# Side-chain replacements in a minibinder against an antirestriction protein

The target is an antirestriction protein, or possibly one domain of it.

Target sequence: MERYDLSEARIYVGTYAKYNEGSLRGKWIDLSECYDQDEFMEVCHELHQDEEEPELMFQDWENIPEELIDEGHLDSNFFELRDELENLDGMNVSAFWIWVENTGKDLTESVYYLMRQFNSAFVGRYVNKEEFAREIVSMEHELSEFAERYFDYDKYADELFDEGYWFESGYVFRDE

The site combines strand residues (R10, Y12, W28, M57 and Q59 to E62), a loop (G22 to R25) and the helical residues Y19 and E66. It offers aromatic and aliphatic surface beside an acidic patch formed by D60, E62 and E66.

The binder is a 72-residue helical miniprotein that faces this site with helices 2 and 3.

Starting sequence: MTREELYDEIAEIALEFVENGEDEADFAEEMKKRYPELSVRQAFQAYRLMKEYLEKGDPEAALEKAREAVGR

Folding the sequences together gives this model.
């Protein structure tokens, strides 16, 4: 489940001067075409080069987390996060957003620490909690055939997810 | 005019602009003239939701979604 596709992020860029005159002359700028925030700002100033010192007004946007943007500012963490998520495969991008939503992470803090925390927390994808429990048992415990036949994997899964782990949409994470 | 009647009126104007092929900036400029308390984002979002659902062939949903955007 992917809440944002940062590769499709865009901003409608006008100016306060034009707005105050009743004009919404501006343009949707695709952030995928901008290398970083400096290039984005350069594109915005070129768009409004009819003004000597344009005061940019971000009048709408798409596919940008709300904490990274408002009417007057785009947080440069957007570009760092975009670049980091491009290095993940699609499943891990979905896991990342689930993790952010469930743990309430602040996207305006260090992207480096955010990604380290995510990589430390994310375990993998499992059909259900019992499958995760079975894998833990197989990797960390050598049960006899007799013990395995009577082992209560459902109860063990409950204990794992009561303390140490959590599960959402098929993704397993370590508690932090 | 009630707040509900106002939202319905703005949504119907959005419908007219989309159907006439007028763009969202033109719609939002008109909304700022008539309803200066309406934010640019509310107007832009109402227009885009109207256009999206009309393209899906669901005009009742288009009006509902545009009205919801105006009322945010």
């Amino acid at each position: 489940m992917e809440r944002y596709d940062l590769s499709e992020a865009r901003i409608y860029v006008g100016t306060y001067a034009k707005y105050n005159e009743g004009s919404l002359r501006g343009k949707w700028i695709d952030l995928s075409e901008c290398y970083d925030q400096d290039e984005f700002m350069e594109v915005c100033h070129e768009l409004h080069q009819d003004e000597e010192e344009p005061e940019l007004m971000f009048q709408d946007w798409e596919n940008i987390p709300e904490e990274l943007i408002d009417e007057g500012h785009l947080d440069s963490n957007f570009f760092e996060l975009r670049d980091e998520l491009e290095n993940l495969d699609g499943m891990n991008v979905s896991a990342f957003w689930i993790w952010v939503e469930n743990t309430g992470k602040d996207l305006t803090e260090s992207v480096y620490y955010l990604m380290r925390q995510f990589n430390s927390a994310f375990v993998g994808r499992y059909v259900n909690k019992e499958e995760f429990a079975r894998e833990i048992v197989s990797m960390e415990h050598e049960l006899s055939e007799f013990a395995e036949r009577y082992f209560d994997y459902d109860k063990y899964a409950d204990e794992l997810f009561d303390e140490g782990y959590w599960f959402e949409s098929g993704y397993v994470f370590r508690d932090e | 005019m009630t707040r509900e009647e106002l939202y319905d009126e703005i949504a119907e104007i959005a419908l007219e602009f989309v159907e006439n092929g007028e763009d969202e900036a033109d719609f939002a400029e008109e909304m700022k003239k008539r309803y200066p308390e309406l934010s640019v984002r509310q107007a832009f979002q109402a227009y885009r939701l109207m256009k999206e659902y009309l393209e899906k062939g669901d005009p009742e949903a288009a009006l509902e979604k545009a009205r919801e955007a105006v009322g945010r």

All structures and binding outcomes here come from computation, not experiment. Each mutant is compared with the parent sequence, meaning the best design up to that point. Replacement positions always refer to the binder.

## The start of helix 2 and its surroundings

Relative to the starting sequence, E to P at position 24 with Q to E at position 45 makes the predicted interaction much weaker. No reliable bound arrangement emerges. In the parent, E24 hydrogen-bonds to target W28 and Q45 grazes target D60. Proline cannot make that bond, and glutamate would bring like charge toward D60, so either could be responsible.

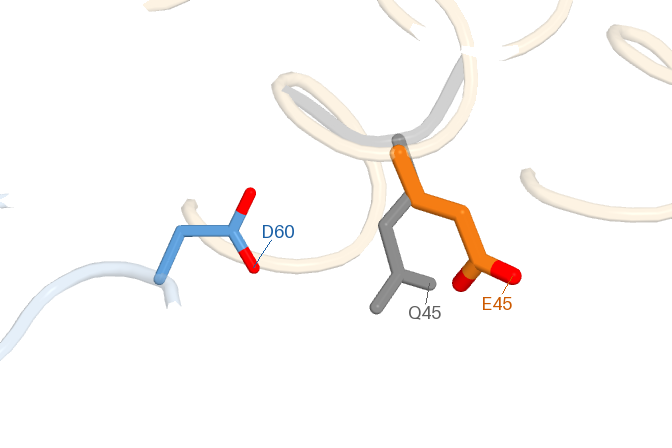
Q to E at position 45 is shown with target D60, with the old side chain gray, the new one orange and target residues blue. Only one of the repeated predictions is pictured each time, with dashes for its possible hydrogen bonds; some don't hold up in repeat predictions, and the text doesn't count them.

Following A to S at position 25, predicted binding is reduced, and the model cannot place the binder with confidence. The parent's A25 rests against target L24, where a polar hydroxyl is probably a poorer partner than a plain methyl group.

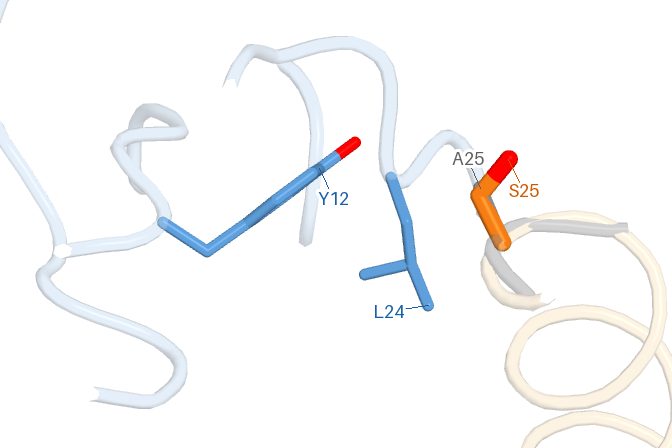
A to S at position 25 is shown with target Y12 and L24.

Once E to Q at position 24 is introduced, the design is predicted to bind more tightly. The hydrogen bond to target W28 gives way to light contact with target Y12, W28 and D60, while binder F44 adds packing on target L24 and Q59. Removing a negative charge near D60 may outweigh the lost bond. This mutant becomes the parent sequence.

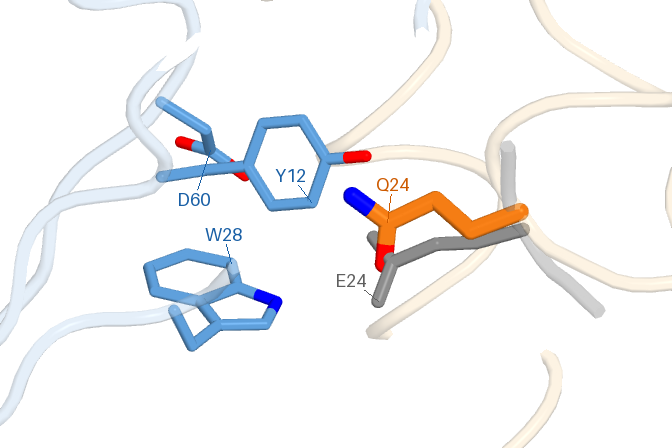
E to Q at position 24 is shown with target Y12, W28 and D60.

## The central contacts of helices 2 and 3

Against the new parent, R to K at position 41 with F to Q at position 44 makes the modelled interaction far weaker. The complex has no dependable geometry. In the parent, R41 forms salt bridges with target D60 and E66 and both packs on W61 and hydrogen-bonds to its backbone, while F44 covers target Y12, L24, Q59 and D60. Lysine keeps the charge but lacks arginine's broad hydrogen-bonding head, and glutamine gives up nonpolar surface. Their effects cannot be separated.

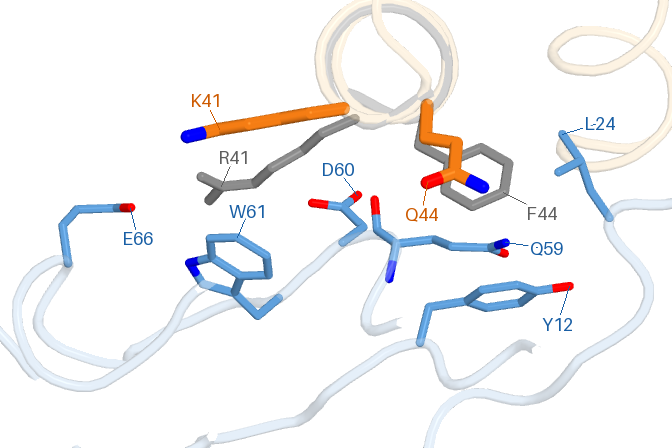
R to K at position 41 and F to Q at position 44 are overlaid on the parent's pose, with target Y12, L24, Q59, D60, W61 and E66.

After E to M at position 29 and F to V at position 44, computed binding drops sharply, again without a trustworthy pose. The parent's E29 lies against target S23 and L24 and hydrogen-bonds to the L24 backbone. Methionine is ill suited to that bond, and valine may be too short to reach the surface that F44 covers.

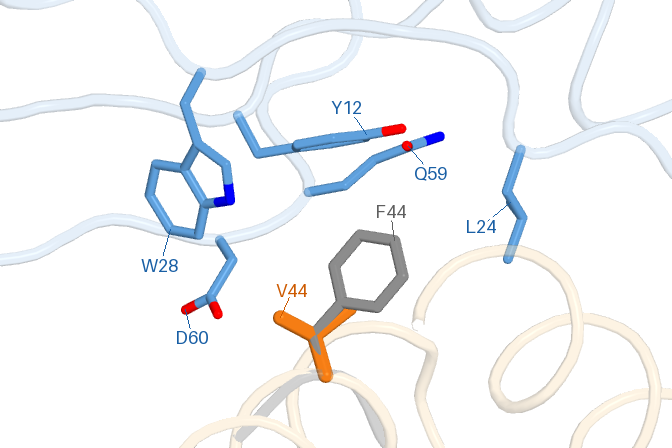
F to V at position 44 is overlaid on the parent's pose, with target Y12, L24, W28, Q59 and D60.

With E to D at position 29 and V to N at position 40, the design becomes a much weaker predicted binder. Its placement is uncertain. Aspartate may fall short of the target L24 backbone, and asparagine puts a polar amide where V40 packs on target Y19, L24 and Q59.

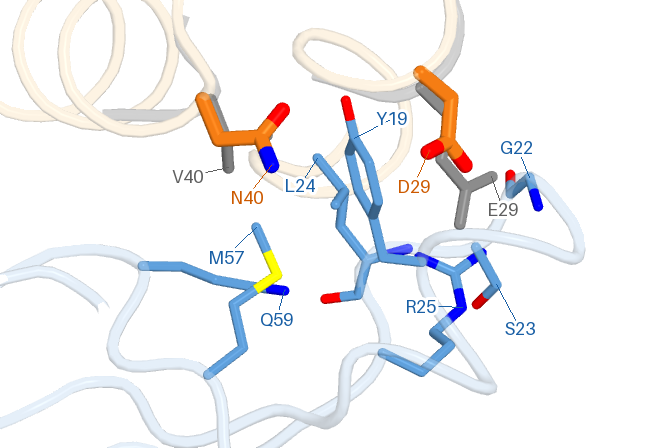
V to N at position 40 and E to D at position 29 are shown with target Y19, G22, S23, L24, R25, M57 and Q59.

## The periphery

E to A at position 64 leaves the predicted interaction about as strong as the parent's. Neither side chain, out on helix 4, makes lasting contact with the target. The replacement is not retained.

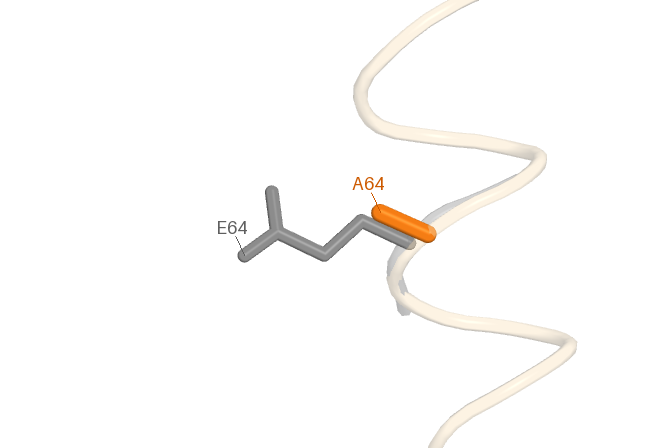
E to A at position 64 is shown, with no target residue near enough to draw.

Following D to E at position 23 and K to L at position 32, predicted binding is enhanced. Position 23, in a loop, has no steady target contact before or after. K32 packs on target Y19, whereas L32 only brushes Y19 and L24, and binder Q24 gains a hydrogen bond to target W28. Leucine may suit this nonpolar edge, but neither replacement is tested alone. Both are carried forward.

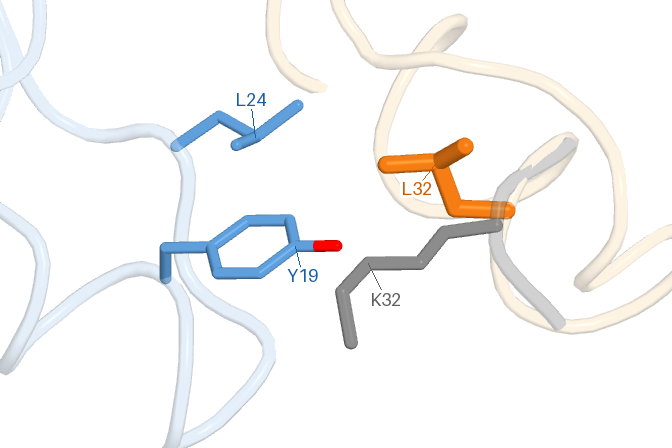
K to L at position 32 is shown with target Y19 and L24.

## Around target W28 and D60

Once R to P at position 41 and F to Y at position 44 are introduced, the design is expected to bind far more weakly. No convincing complex is obtained. Proline cannot form the salt bridges of R41 with target D60 and E66 and may distort helix 3. Tyrosine adds a hydroxyl that the packing site around target Y12 may not accommodate.

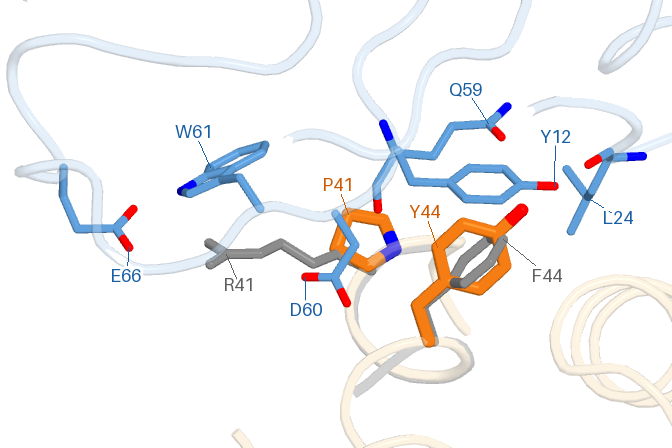
F to Y at position 44 and R to P at position 41 are overlaid on the parent's pose, with target Y12, L24, Q59, D60, W61 and E66.

Relative to the parent, Q to P at position 24 with A to L at position 66 weakens the computed interaction. P24 loses the hydrogen bond to target W28 and keeps no stable contact. Position 66 makes none with either side chain, so proline is the likelier cause, although leucine could affect the fold.

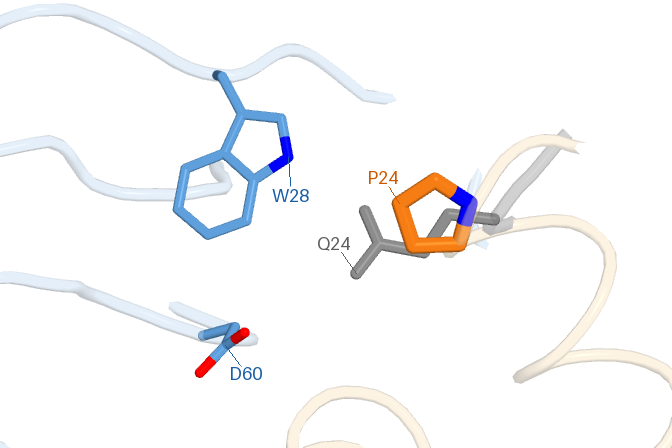
Q to P at position 24 is shown with target W28 and D60.

After R to G at position 48, predicted binding is essentially unaltered. R48 packs on target W28 and E62 and forms salt bridges with D60 and E62, and glycine loses all of this. The contacts do not explain the result, which suggests that these salt bridges add little net benefit. The parent keeps R48.

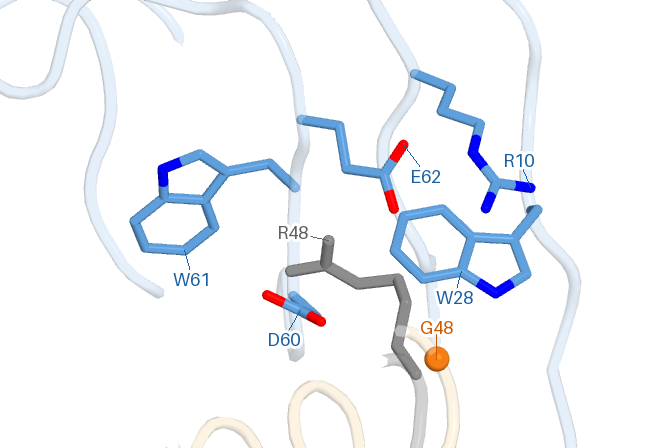
R to G at position 48 is shown with target R10, W28, D60, W61 and E62.

With F to M at position 44 and L to Y at position 49, the design becomes a tighter predicted binder. M44 keeps the packing on target Y12 and D60 but gives up L24 and Q59, and position 49 stays out of steady contact. Elsewhere, binder Q24 gains a hydrogen bond to target D60 and binder V40 reaches target M57. Flexible methionine may let the helices settle closer, though its effect is not isolated from that of Y49. Both enter the parent sequence.

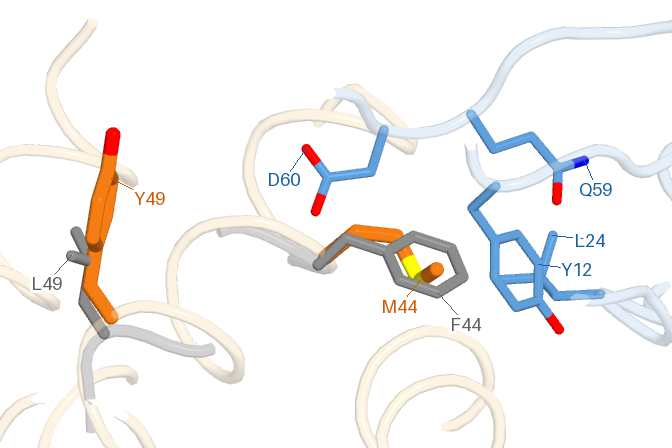
F to M at position 44 and L to Y at position 49 are shown with target Y12, L24, Q59 and D60.

## Nonpolar packing and neighbouring polar contacts

V to M at position 40 makes the modelled interaction weaker than the updated parent's. Both side chains pack on target Y19, L24, M57 and Q59, so the contacts alone give no explanation. Compact, rigid valine may simply fit better.

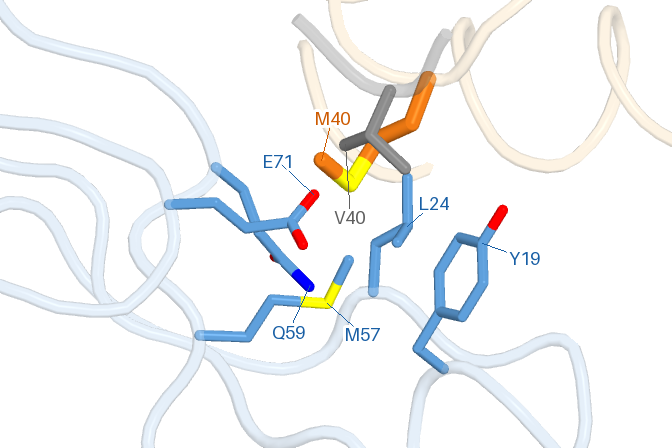
V to M at position 40 is shown with target Y19, L24, M57, Q59 and E71.

Following E to D at position 29 and Q to G at position 45, predicted binding is greatly reduced. D29 still packs on target L24 but loses both the backbone hydrogen bond and contact with S23, consistent with its shorter reach. G45, like Q45, only skims target D60, but glycine may also destabilize helix 3.

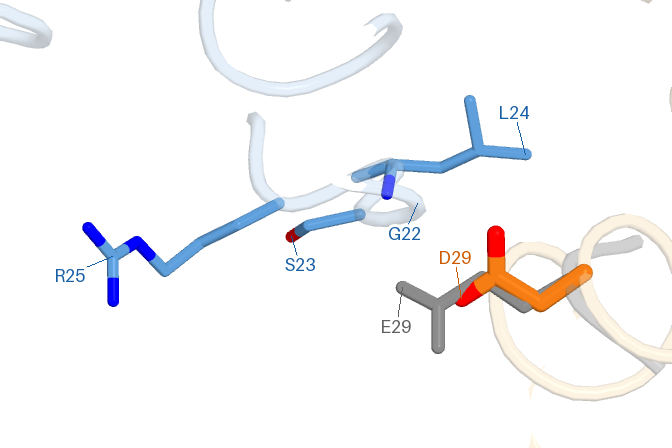
E to D at position 29 is shown with target G22, S23, L24 and R25.

Once V to L at position 40 and R to N at position 41 are introduced, computed binding is much weaker. L40 retains target Y19, L24 and Q59 but loses M57. Short, neutral N41 forfeits the salt bridges to target D60 and E66 and the packing on W61, keeping only a glancing contact with Q59. Binder M44 gains packing on Q59, evidently too little to compensate.

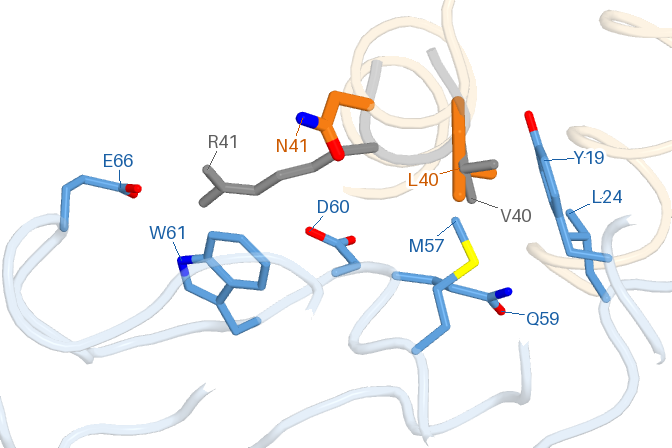
V to L at position 40 and R to N at position 41 are shown with target Y19, L24, M57, Q59, D60, W61 and E66.

Relative to the parent, Q to E at position 24 with Q to A at position 45 makes the predicted interaction far weaker. E24 keeps the hydrogen bond to target W28 but loses the one to D60, while position 45 remains in marginal contact with D60. Binder R41 gains packing on D60, but binder V40 loses target M57 and binder R48 loses a hydrogen bond to the target W61 backbone. Repulsion between E24 and D60 would agree with the earlier single replacement, although A45 may contribute.

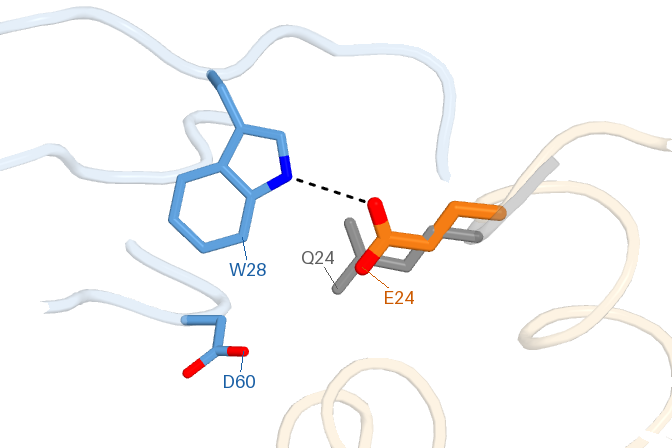
Q to E at position 24 is shown with target W28 and D60.

## The complete interface

The best design carries D to E at position 23, E to Q at 24, K to L at 32, F to M at 44 and L to Y at 49. It is predicted to bind far better than the starting sequence, with a confidently modelled interface.

Final sequence: MTREELYDEIAEIALEFVENGEEQADFAEEMLKRYPELSVRQAMQAYRYMKEYLEKGDPEAALEKAREAVGR

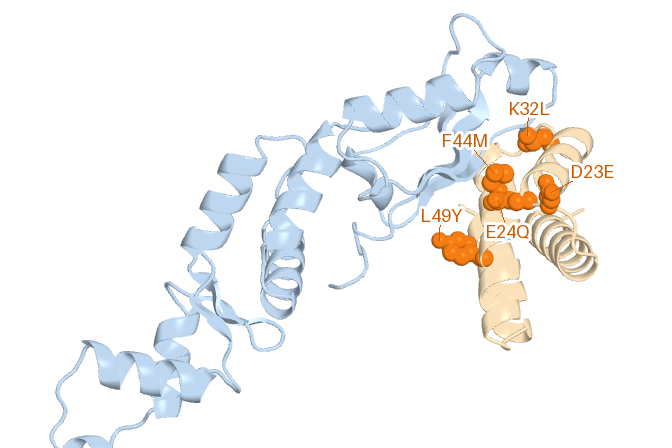
The final complex is shown with the target pale blue, the binder pale orange and side chains that differ from the start as orange spheres.

The predictions favor a neutral amide at binder position 24, able to hydrogen-bond to target W28 and D60. They also favor small nonpolar side chains at two sites: A25 against target L24, and V40 against target Y19, L24, M57 and Q59. Single replacements support all three choices.

Paired replacements give less direct support for E29, long enough to reach the target L24 backbone, and R41, which bridges target D60 and E66. They likewise point to a sizeable nonpolar side chain at position 44 over target Y12, with methionine preferred when accompanied by Y49, and to L32 together with E23. Q45 is worth keeping, although its role is never isolated. R48, despite its salt bridges, and E64 appear replaceable.

The predictions argue against acid or proline at position 24, serine at 25, and a longer or polar side chain at 40. More tentatively, they disfavor shortening E29, replacing R41, or putting a short or polar side chain at 44.